The target is an iron ABC transporter substrate-binding protein from Calothrix.

Target sequence: MGNINFVKENKEVIAANGGNLRLLAMQNGIDIYKVWGKMMNCGGYGQCGTCIVEVTEGIENLSPRTDAENKILKKKPDNYRLACQTLVHGAVSVITKP

Starting antibody Fv, each chain numbered sequentially from its first residue: VH: EVQLVESGGGLVQPGGSLRLSCAASGFTSDKDMDSWVRQAPGKGLEWVASILLYDGDTDYADSVKGRFTISADTSKNTAYLQMNSLRAEDTAVYYCARVEEGVKGLSLWGQGTLVTVSS VL: DIQMTQSPSSLSASVGDRVTITCRASQDIYSKLAWYQQKPGKAPKLLIYSASTLHSGVPSRFSGSGSGTDFTLTISSLQPEDFATYYCQQTFGDTVTFGQGTKVEIK

The two are predicted to dock like this:
């Protein structure tokens, strides 16, 4: 069990081990989508670039990048993740809408 | 049927301000997204800003961030674009356009209003 | 940002011709692509979204295909009202980008 620190929102969310970052954000009122993405997102299937977050601390506490993430985030730094593809196993800090 | 009508375009000096309006007629869903898209003379389409009607969330193109503000008054079925610190490169026809819920594109467009920024 | 490159920039065609226009994305965008038609002095009109879904009211001579990075708009038999500029737009990312346009002119 670990805390997810949503840096922009100044909010901490308690996550059970293996919690999905997209779902946890949505369930806790954290807005992970920009306006366009709210209309165009893929529903969390890893087939769009609308749920991108930046991990500032605790990247070692996250599930490995998926093949979908490696493909979609190929031109992004290694600390960028797709929230829908990211499982949380410990304390982490993230920036939404980087 | 929903129609979008822009107004407020005109000639303005560099550094000046202008406010565009986009009035919607007919039924409007608060789940729709309104956008401004501009087209410089003889050029292609450039997205400017969007607002999601049900929560008022906004986003902007980098070229206008800090200078332009999109807003909406849902009681009047009208979206606005406040343009400040105008530059010559802002000269364009400004279209309001809408993403209707369930359509993955800009499904409604107004006829456009011309903004000319010139000394 | 995801760059969208259209080809050709312009073409000349006769009524009845089969016309194809291509759009290439700078990265895989799956099928997250829309096509628009714009006639001179008029606003754009949505033709196709999700690469191949025909928007309501658009004639069946228009079709879209492709996925990944390469997409095609096809007009099976060009009509007089189809002389226009066509734009693609990616709907994949959280920013909005259009192709530069393809002008279809009468020969």
């Amino acid at each position: 069990m670990g805390n997810i620190n949503f840096v922009k929102e100044n909010k901490e969310v308690i996550a059970a081990n293996g919690g999905n970052l997209r779902l946890l954000a949505m369930q806790n009122g954290i807005d992970i989508y920009k306006v366009w993405g709210k209309m165009m997102n893929c529903g969390g299937y890893g087939q769009c670039g609308t749920c991108i977050v930046e991990v500032t601390e605790g990247i070692e506490n996250l599930s490995p990048r998926t093949d979908a993430e490696n493909k979609i985030l190929k031109k992004k730094p290694d600390n960028y993740r797709l929230a829908c593809q990211t499982l949380v196993h410990g304390a982490v800090s993230v920036i939404t809408k980087p | 049927e929903v129609q979008l009508v822009e107004s407020g375009g005109g000639l303005v000096q560099p550094g000046g301000s202008l406010r565009l309006s986009c009035a919607a007629s007919g039924f409007t869903s608060d789940k729709d997204m309104d956008s401004w898209v501009r087209q410089a003379p003889g050029k292609g389409l450039e997205w400017v800003a969007s607002i999601l009607l049900y929560d008022g969330d906004t986003d902007y193109a980098d070229s206008v961030k800090g200078r332009f503000t999109i807003s909406a008054d849902t009681s009047k079925n009208t979206a606005y674009l406040q343009m400040n610190s105008l530059r010559a490169e802002d000269t364009a026809v400004y279209y309001c356009a809408r993403v209707e819920e369930g359509v993955k594109g800009l499904s409604l467009w107004g006829q456009g209003t011309l903004v000319t920024v010139s000394s | 940002d995801i760059q969208m490159t259209q080809s050709p920039s312009s073409l000349s065609a006769s009524v009845g011709d089969r016309v194809t226009i291509t759009c290439r994305a700078s990265q895989d965008i799956y099928s997250k692509l829309a096509w628009y038609q714009q006639k001179p002095g008029k606003a754009p009109k949505l033709l196709i979204y999700s690469a191949s879904t025909l928007h309501s009211g658009v004639p069946s001579r228009f079709s879209g295909s492709g996925s990944g990075t390469d997409f095609t708009l096809t007009i099976s038999s060009l009509q007089p009202e189809d002389f226009a500029t066509y734009y693609c737009q990616q709907t994949f990312g959280d920013t909005v980008t259009f192709g530069q346009g393809t002008k279809v002119e009468i020969k």

Every structure and every effect reported here comes from a structure prediction model; binding itself was never measured.

## Mutant 1: H:K104->R/L:H55->Q/L:T91->S

This mutant is a poorer predicted binder than the starting design, which remains the reference. In the reference, H:K104 in CDR-H3 lies against target M40, and its side chain H-bonds to the backbone of target M39. L:T91 in CDR-L3 also rests on M40, while L:H55 in CDR-L2 has no steady target contact. The model gives no dependable placement for the mutant, so its new contacts cannot be read. All three edits are chemically mild, and the contacts do not show which one matters.

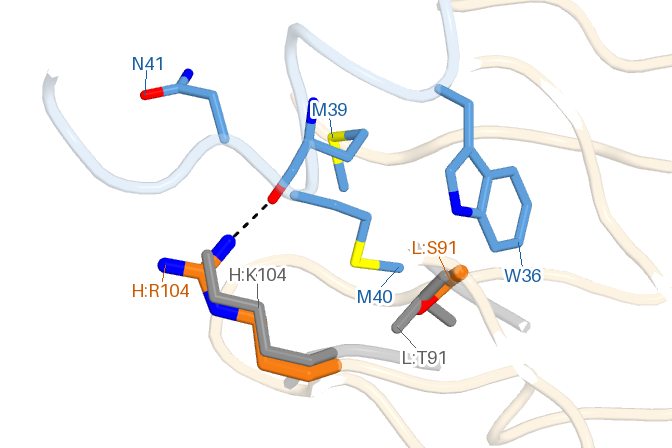
Close-up of H:K104->R and L:T91->S, with old side chains gray, new ones orange, and target residues W36, M39, M40 and N41 blue. The close-ups each come from a single predicted structure, whose polar contacts are dashed; some don't hold up in repeat predictions, and the text doesn't count them.

## Mutant 2: H:D59->S/H:V99->I/H:G105->P

The calculation strongly disfavors this mutant, and the reference is unchanged. H:D59 in CDR-H2 contacts target K34 and V35. H:V99 in CDR-H3 sits among target W36, M39 and M40, and H:G105, in the same loop, only grazes M40. None of these contacts can be followed into the mutant, whose pose is too uncertain to interpret. One possible factor is the loss of a negative charge beside K34 when D59 becomes serine, but the three edits are not separated.

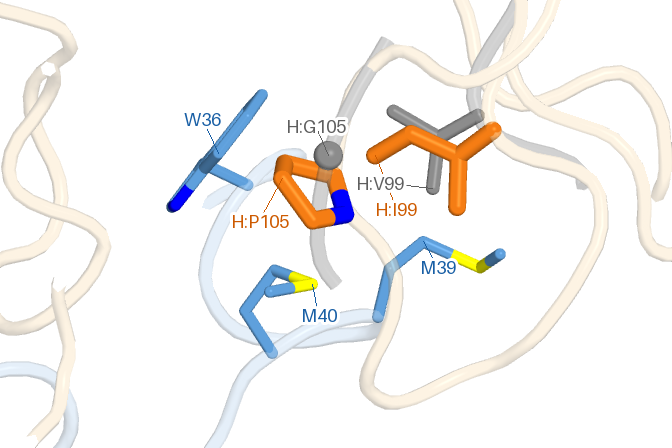
Close-up of H:V99->I and H:G105->P near target residues W36, M39 and M40.

## Mutant 3: H:K31->N/H:L52->I/H:G105->L

Predicted affinity is lower for this mutant, and the reference stays in place. Contact is not what is missing. In CDR-H2, I52 keeps L52's packing against target K38 and M39 and adds V35. In CDR-H3, L105 now packs against M40, where G105 had little contact. Residue 31 in CDR-H1 touches M39 only lightly, whether lysine or asparagine. Elsewhere, H:K104 loses its H-bond to the backbone of M39, and H:D55 no longer sits close to the like-charged target D31. These mixed changes do not settle why the mutant does worse.

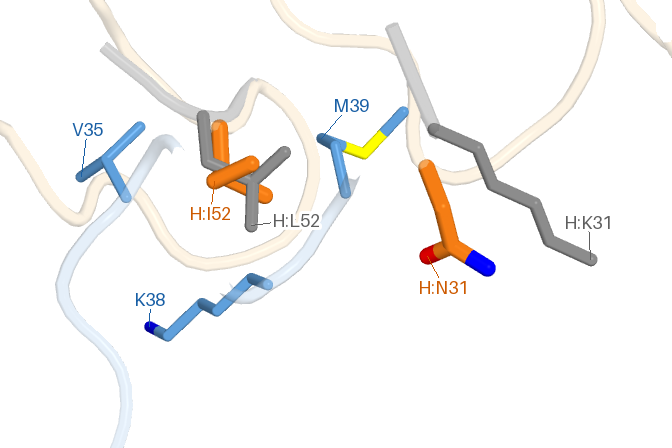
Close-up of H:L52->I and H:K31->N near target residues V35, K38 and M39.

## Mutant 4: H:E101->S/L:T91->D

The pair of edits is predicted to be harmful, so the reference is kept. In CDR-L3, T91 packs against target M40; D91 reaches both M40 and W36. L:Q89 loses its own packing on W36. In CDR-H3, residue 101 has only slight contact with M39 before and after. A likely contributor is the negative charge that D91 places against two largely nonpolar side chains, although E101->S changes at the same time.

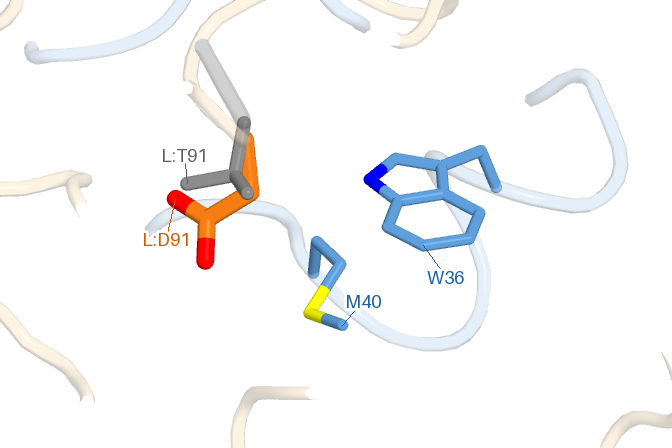
Close-up of L:T91->D beside target residues W36 and M40.

## Mutant 5: H:D59->Q/H:V99->W/H:K104->I

This mutant is a far poorer predicted binder, and the reference does not change. The edits affect H:D59, which contacts target K34 and V35; H:V99, which packs among W36, M39 and M40; and H:K104, which packs on M40 and H-bonds to the backbone of M39. The model does not settle on a pose for the mutant. Isoleucine at 104 has no polar group with which to replace lysine's side-chain H-bond, which may be part of the problem.

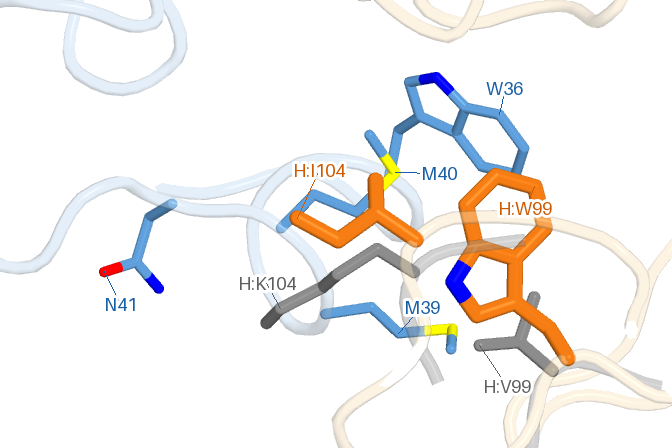
Close-up of H:V99->W and H:K104->I near target residues W36, M39, M40 and N41.

## Mutant 6: H:D57->E/L:Y30->R/L:F92->L

These edits are predicted to diminish binding greatly; the reference stands. H:D57 in CDR-H2 forms salt bridges with target K38 and K97 and packs on V35, despite lying near D31. L:Y30 in CDR-L1 packs against Q47 and I72. L:F92 in CDR-L3 covers Q47, C48, G49 and I72, and its backbone H-bonds with that of G49. With no reliable mutant pose, the fate of these contacts is unknown. Both light-chain edits remove an aromatic ring, a plausible source of the loss, but D57->E is not ruled out.

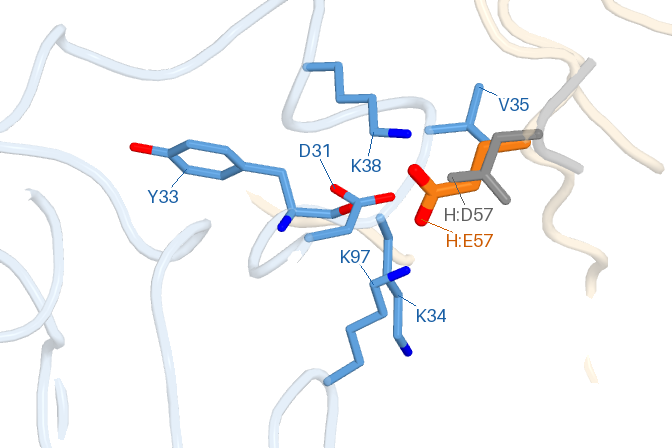
Close-up of H:D57->E, laid onto the earlier design's pose, near target residues D31, Y33, K34, V35, K38 and K97.

## Mutant 7: H:K104->R/L:D28->E/L:G93->S

As a set, these edits are predicted to be harmless: the mutant scores about level with the reference, which is retained. R104 keeps both of K104's contacts, packing on target M40 and H-bonding to the backbone of M39. In CDR-L1, D28 forms a salt bridge with K71, whereas E28 has only slight contact with it. Residue 93 in CDR-L3 grazes W36, G49 and T50 as either glycine or serine. L:T91 moves its packing from M40 to W36 and gains a backbone H-bond to W36, while L:D94 gains a side-chain H-bond to the backbone of G37. H:L106 loses its packing on W36. The gains may offset the losses.

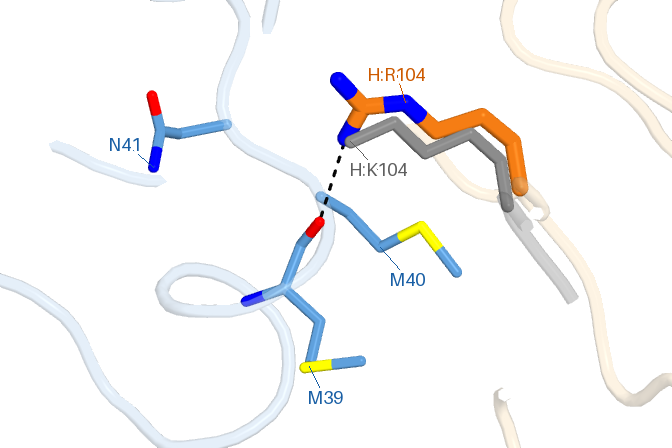
Close-up of H:K104->R near target residues M39, M40 and N41.

## Mutant 8: H:S50->W/H:I51->A/H:D59->Q

The calculation heavily disfavors this mutant, leaving the reference as it was. All three positions are in CDR-H2. S50 lightly touches target V35 and W36, I51 lightly touches V35, and D59 contacts K34 and V35. The mutant's pose is not trustworthy enough to show what replaces them. Tryptophan is much larger than serine and may not fit so close to the target, though the other two edits could also contribute.

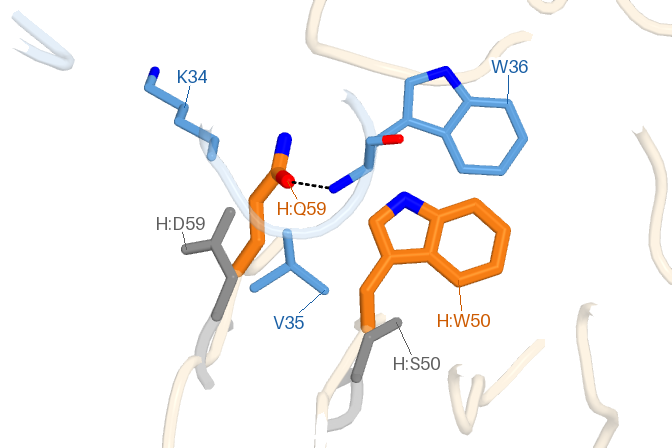
Close-up of H:D59->Q and H:S50->W near target residues K34, V35 and W36.

## Mutant 9: L:K32->N/L:T91->L/L:G93->N

This mutant is a better predicted binder and becomes the new reference, carrying all three edits. In CDR-L1, K32 only skims target C42 and Q47, while N32 makes a side-chain H-bond to the backbone of Q47. In CDR-L3, L91 packs on both W36 and M40, where T91 had only M40, and N93 packs on G49. On the heavy chain, W47 now packs on W36, S50 gains an H-bond to W36, and K104 shifts its H-bond from the backbone of M39 to that of M40. L:Q89 gives up its packing on W36. The added light-chain contacts fit the gain, but no single edit can claim it.

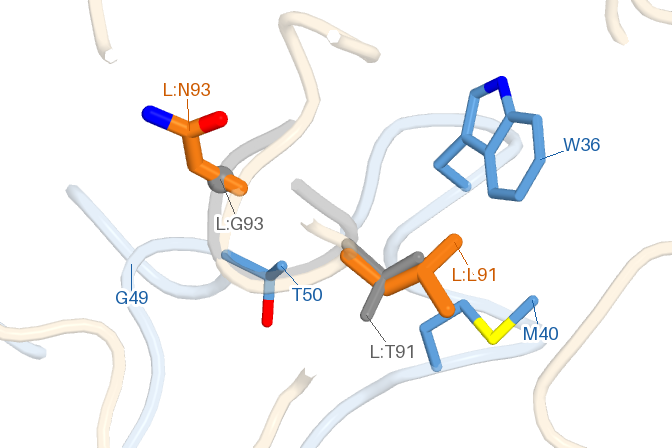
Close-up of L:T91->L and L:G93->N near target residues W36, M40, G49 and T50.

## Mutant 10: H:L52->Q/L:D94->V

Predicted affinity is much lower, and the reference remains mutant 9. H:L52 packs on target K38 and M39. L:D94 in CDR-L3 contacts K34 and uses its side chain to H-bond to the backbone of G37. The model offers no convincing pose for the mutant. Valine at 94 has neither the charge to complement K34 nor a side chain able to H-bond, a probable handicap, but L52->Q may also do harm.

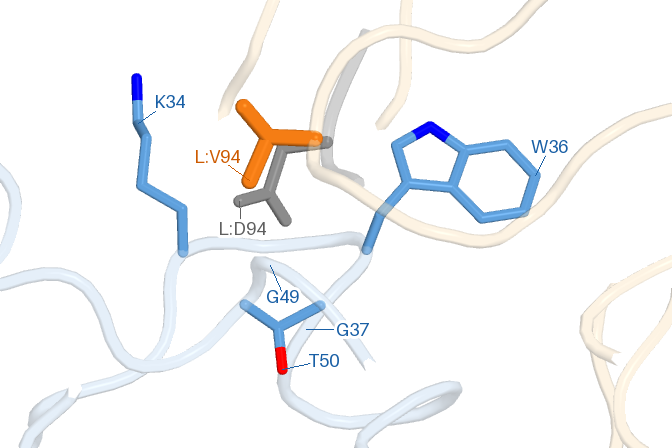
Close-up of L:D94->V near target residues K34, W36, G37, G49 and T50.

## Mutant 11: H:E100->Q/L:L91->T

The model sees next to no difference here, and the reference is kept. T91 packs on target W36 and M40, just as L91 does, while residue 100 in CDR-H3 barely meets M39 in either form. L:Q89 regains its packing on W36. Against that, H:W47 loses its packing on W36, H:S50 loses its H-bond to W36, and H:K104 loses its H-bond to the backbone of M40. The shared contacts of L91 and T91 are consistent with the even result.

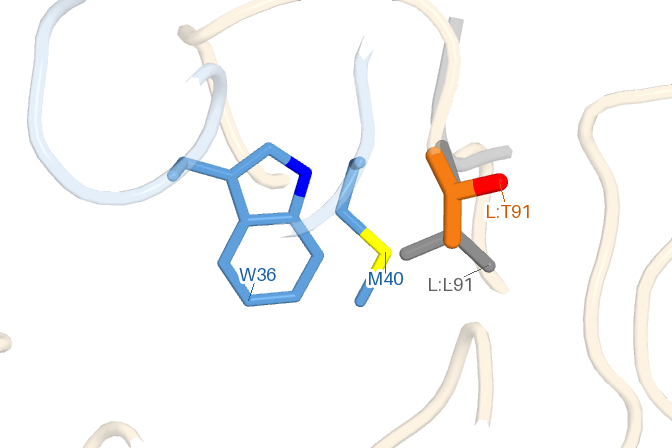
Close-up of L:L91->T beside target residues W36 and M40.

## Mutant 12: H:S35->L/H:D59->E/H:V99->L

This combination is predicted to be very harmful, so the reference holds. H:S35 in CDR-H1 has slight contact with target W36, H:D59 now packs on V35, and H:V99 still packs on W36, M39 and M40. No usable pose emerges for the mutant. Each edit installs a larger side chain, and crowding is a reasonable suspicion, though the contacts cannot confirm it.

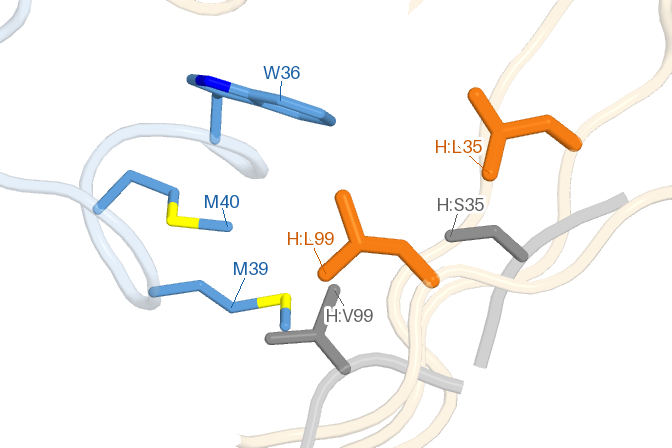
Close-up of H:V99->L and H:S35->L near target residues W36, M39 and M40.

## Mutant 13: H:L52->V/H:E101->A/L:T95->S

The three edits together are predicted to boost binding, and all enter the new reference. V52 packs on target V35, whereas L52 packed on K38 and M39. Residue 101 has minimal contact with M39 either way, and residue 95 in CDR-L3 has no steady target contact in either form. H:S50 loses its H-bond to W36, and H:K104 loses the one to the backbone of M40. The contacts listed do not explain the improvement.

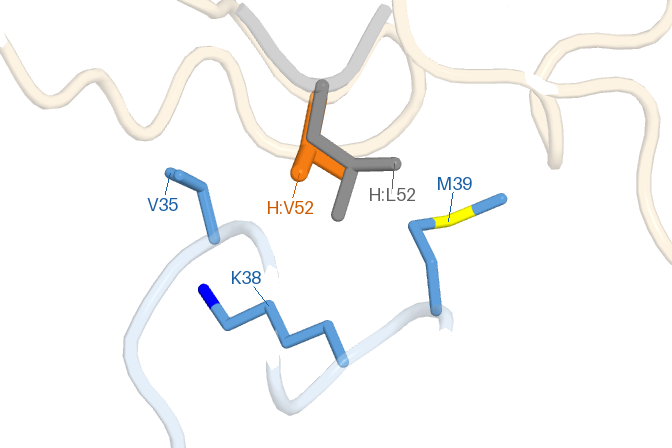
Close-up of H:L52->V near target residues V35, K38 and M39.

## Mutant 14: H:M33->Q/H:K104->R/L:Y30->D

This mutant is a much poorer predicted binder, and mutant 13 remains the reference. H:M33 in CDR-H1 packs on target V35, W36 and M39. H:K104 packs on M40, its side chain now H-bonding to the backbone of N41, and L:Y30 packs on Q47 and I72. The mutant's arrangement is left unresolved. Glutamine puts a polar group where methionine faces mostly nonpolar side chains, which may cost binding; losing the Y30 ring may matter too.

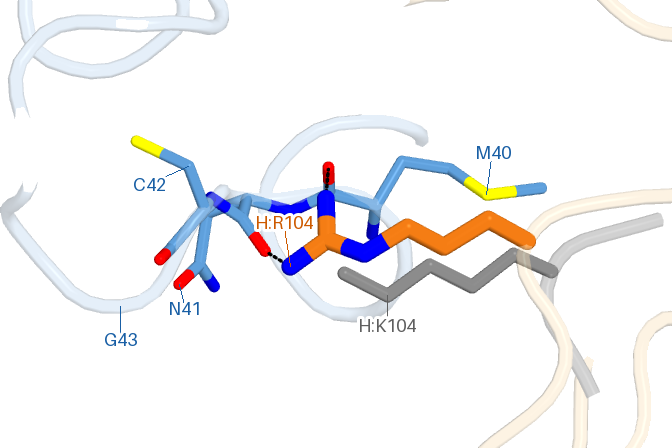
Close-up of H:K104->R near target residues M40, N41, C42 and G43.

## Mutant 15: L:L91->Y/L:F92->V/L:V96->K

Binding is predicted to be greatly diminished, and the reference is unchanged. All three edits lie in CDR-L3. Y91 still packs on target W36 and M40, and K96 still packs on W36 as V96 did. V92 keeps the backbone H-bond with G49 but packs only on C48, losing Q47, G49 and I72. Further losses are H:V99's packing on W36, L:D28's packing on K71, and the H-bond from L:D94 to the backbone of G37. Valine's smaller, non-aromatic side chain plausibly accounts for the reduced cover at 92, though not necessarily for the whole decline.

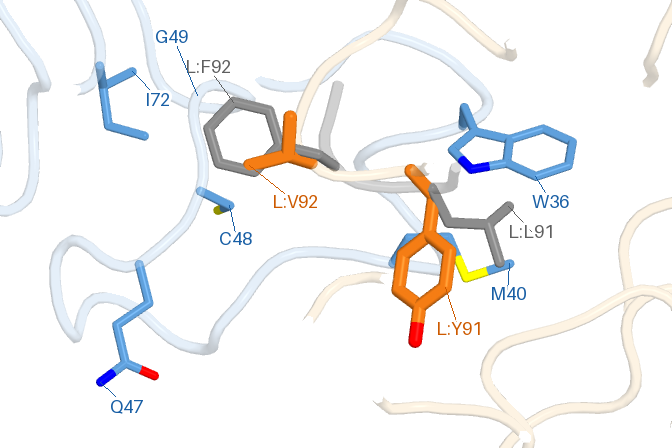
Close-up of L:F92->V and L:L91->Y near target residues W36, M40, Q47, C48, G49 and I72.

## Mutant 16: H:V52->M/L:N93->S/L:V96->W

The calculation puts this mutant far below the reference, which stays. H:V52 packs on target V35, L:N93 on G49, and L:V96 on W36. What becomes of them is unclear, because the predicted pose is unreliable. Tryptophan is far bulkier than valine and may be hard to accommodate at 96, but the other edits remain possible causes.

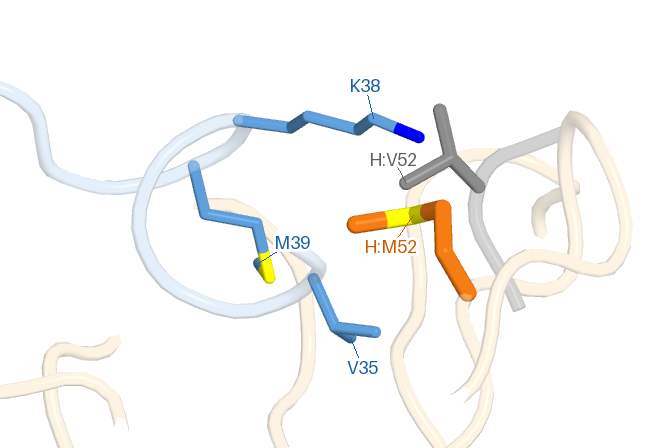
Close-up of H:V52->M near target residues V35, K38 and M39.

## Mutant 17: H:L106->I/L:V96->P

The mutant is favored over the reference and replaces it, with both edits carried forward. In CDR-H3, I106 packs on target W36 as L106 did; in CDR-L3, P96 likewise keeps V96's packing on W36. L:N93 loses its packing on G49, and L:D94 loses its H-bond to the backbone of G37. Nothing in these contacts accounts for the gain.

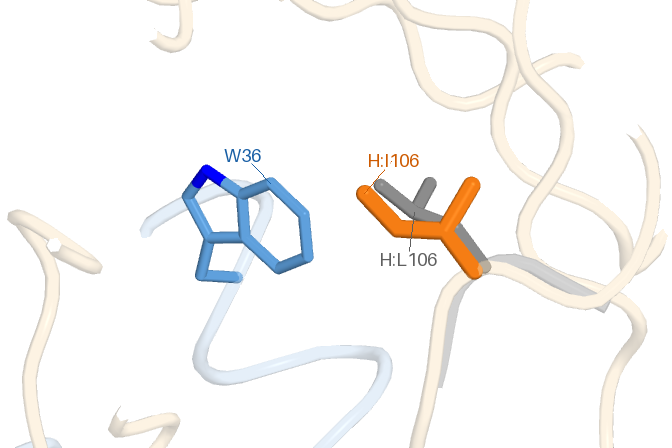
Close-up of H:L106->I beside target residue W36.

## Final design

Mutant 17 is the best design overall, with a large predicted improvement over the start. It combines H:L52->V, H:E101->A, H:L106->I, L:K32->N, L:T91->L, L:G93->N, L:T95->S and L:V96->P.

Final Fv sequence: VH: EVQLVESGGGLVQPGGSLRLSCAASGFTSDKDMDSWVRQAPGKGLEWVASIVLYDGDTDYADSVKGRFTISADTSKNTAYLQMNSLRAEDTAVYYCARVEAGVKGISLWGQGTLVTVSS VL: DIQMTQSPSSLSASVGDRVTITCRASQDIYSNLAWYQQKPGKAPKLLIYSASTLHSGVPSRFSGSGSGTDFTLTISSLQPEDFATYYCQQLFNDSPTFGQGTKVEIK

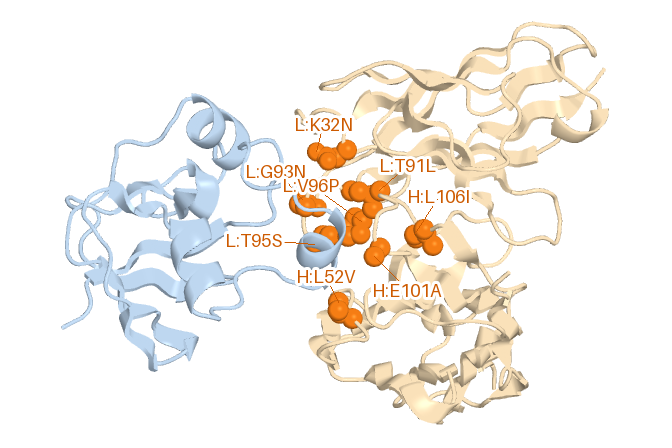
The whole final complex, with the target pale blue, the binder pale orange, and side chains that differ from the start shown as orange spheres.

## What this target wants from a binder

The predictions favor a compact, mostly nonpolar center around target V35, W36, M39 and M40. H:M33, H:V52, H:V99, H:I106, L:L91 and L:P96 fill it in the final design. At H:99, isoleucine, leucine and tryptophan all appear only in strongly disfavored mutants, so valine is the safer choice. At H:52, valine arrives with a gain, while glutamine and methionine arrive with large losses. L:91 tolerates leucine or threonine about equally in the one near-direct comparison; aspartate there accompanies a loss.

Around this center, charge matters. Acidic side chains at H:55, H:57 and L:28 pair with target K38, K97 and K71, and L:D94 lies against K34. H:D59 is best left alone, since every mutant that changes it does much worse, always alongside other edits. At H:104, a basic side chain can pack on M40 and H-bond to nearby backbone; arginine matches lysine in one mutant but accompanies losses in two others.

At the light-chain edge, the predictions favor aromatic rings at L:30 and L:92 against Q47 and I72, with L:N32 adding an H-bond to the backbone of Q47. What to avoid is large side chains at tight positions such as H:50 and L:96, polar replacements at H:33, and loss of the rings at L:30 and L:92. Because these edits were tested in combination, each of these cautions is a likelihood, not an isolated effect.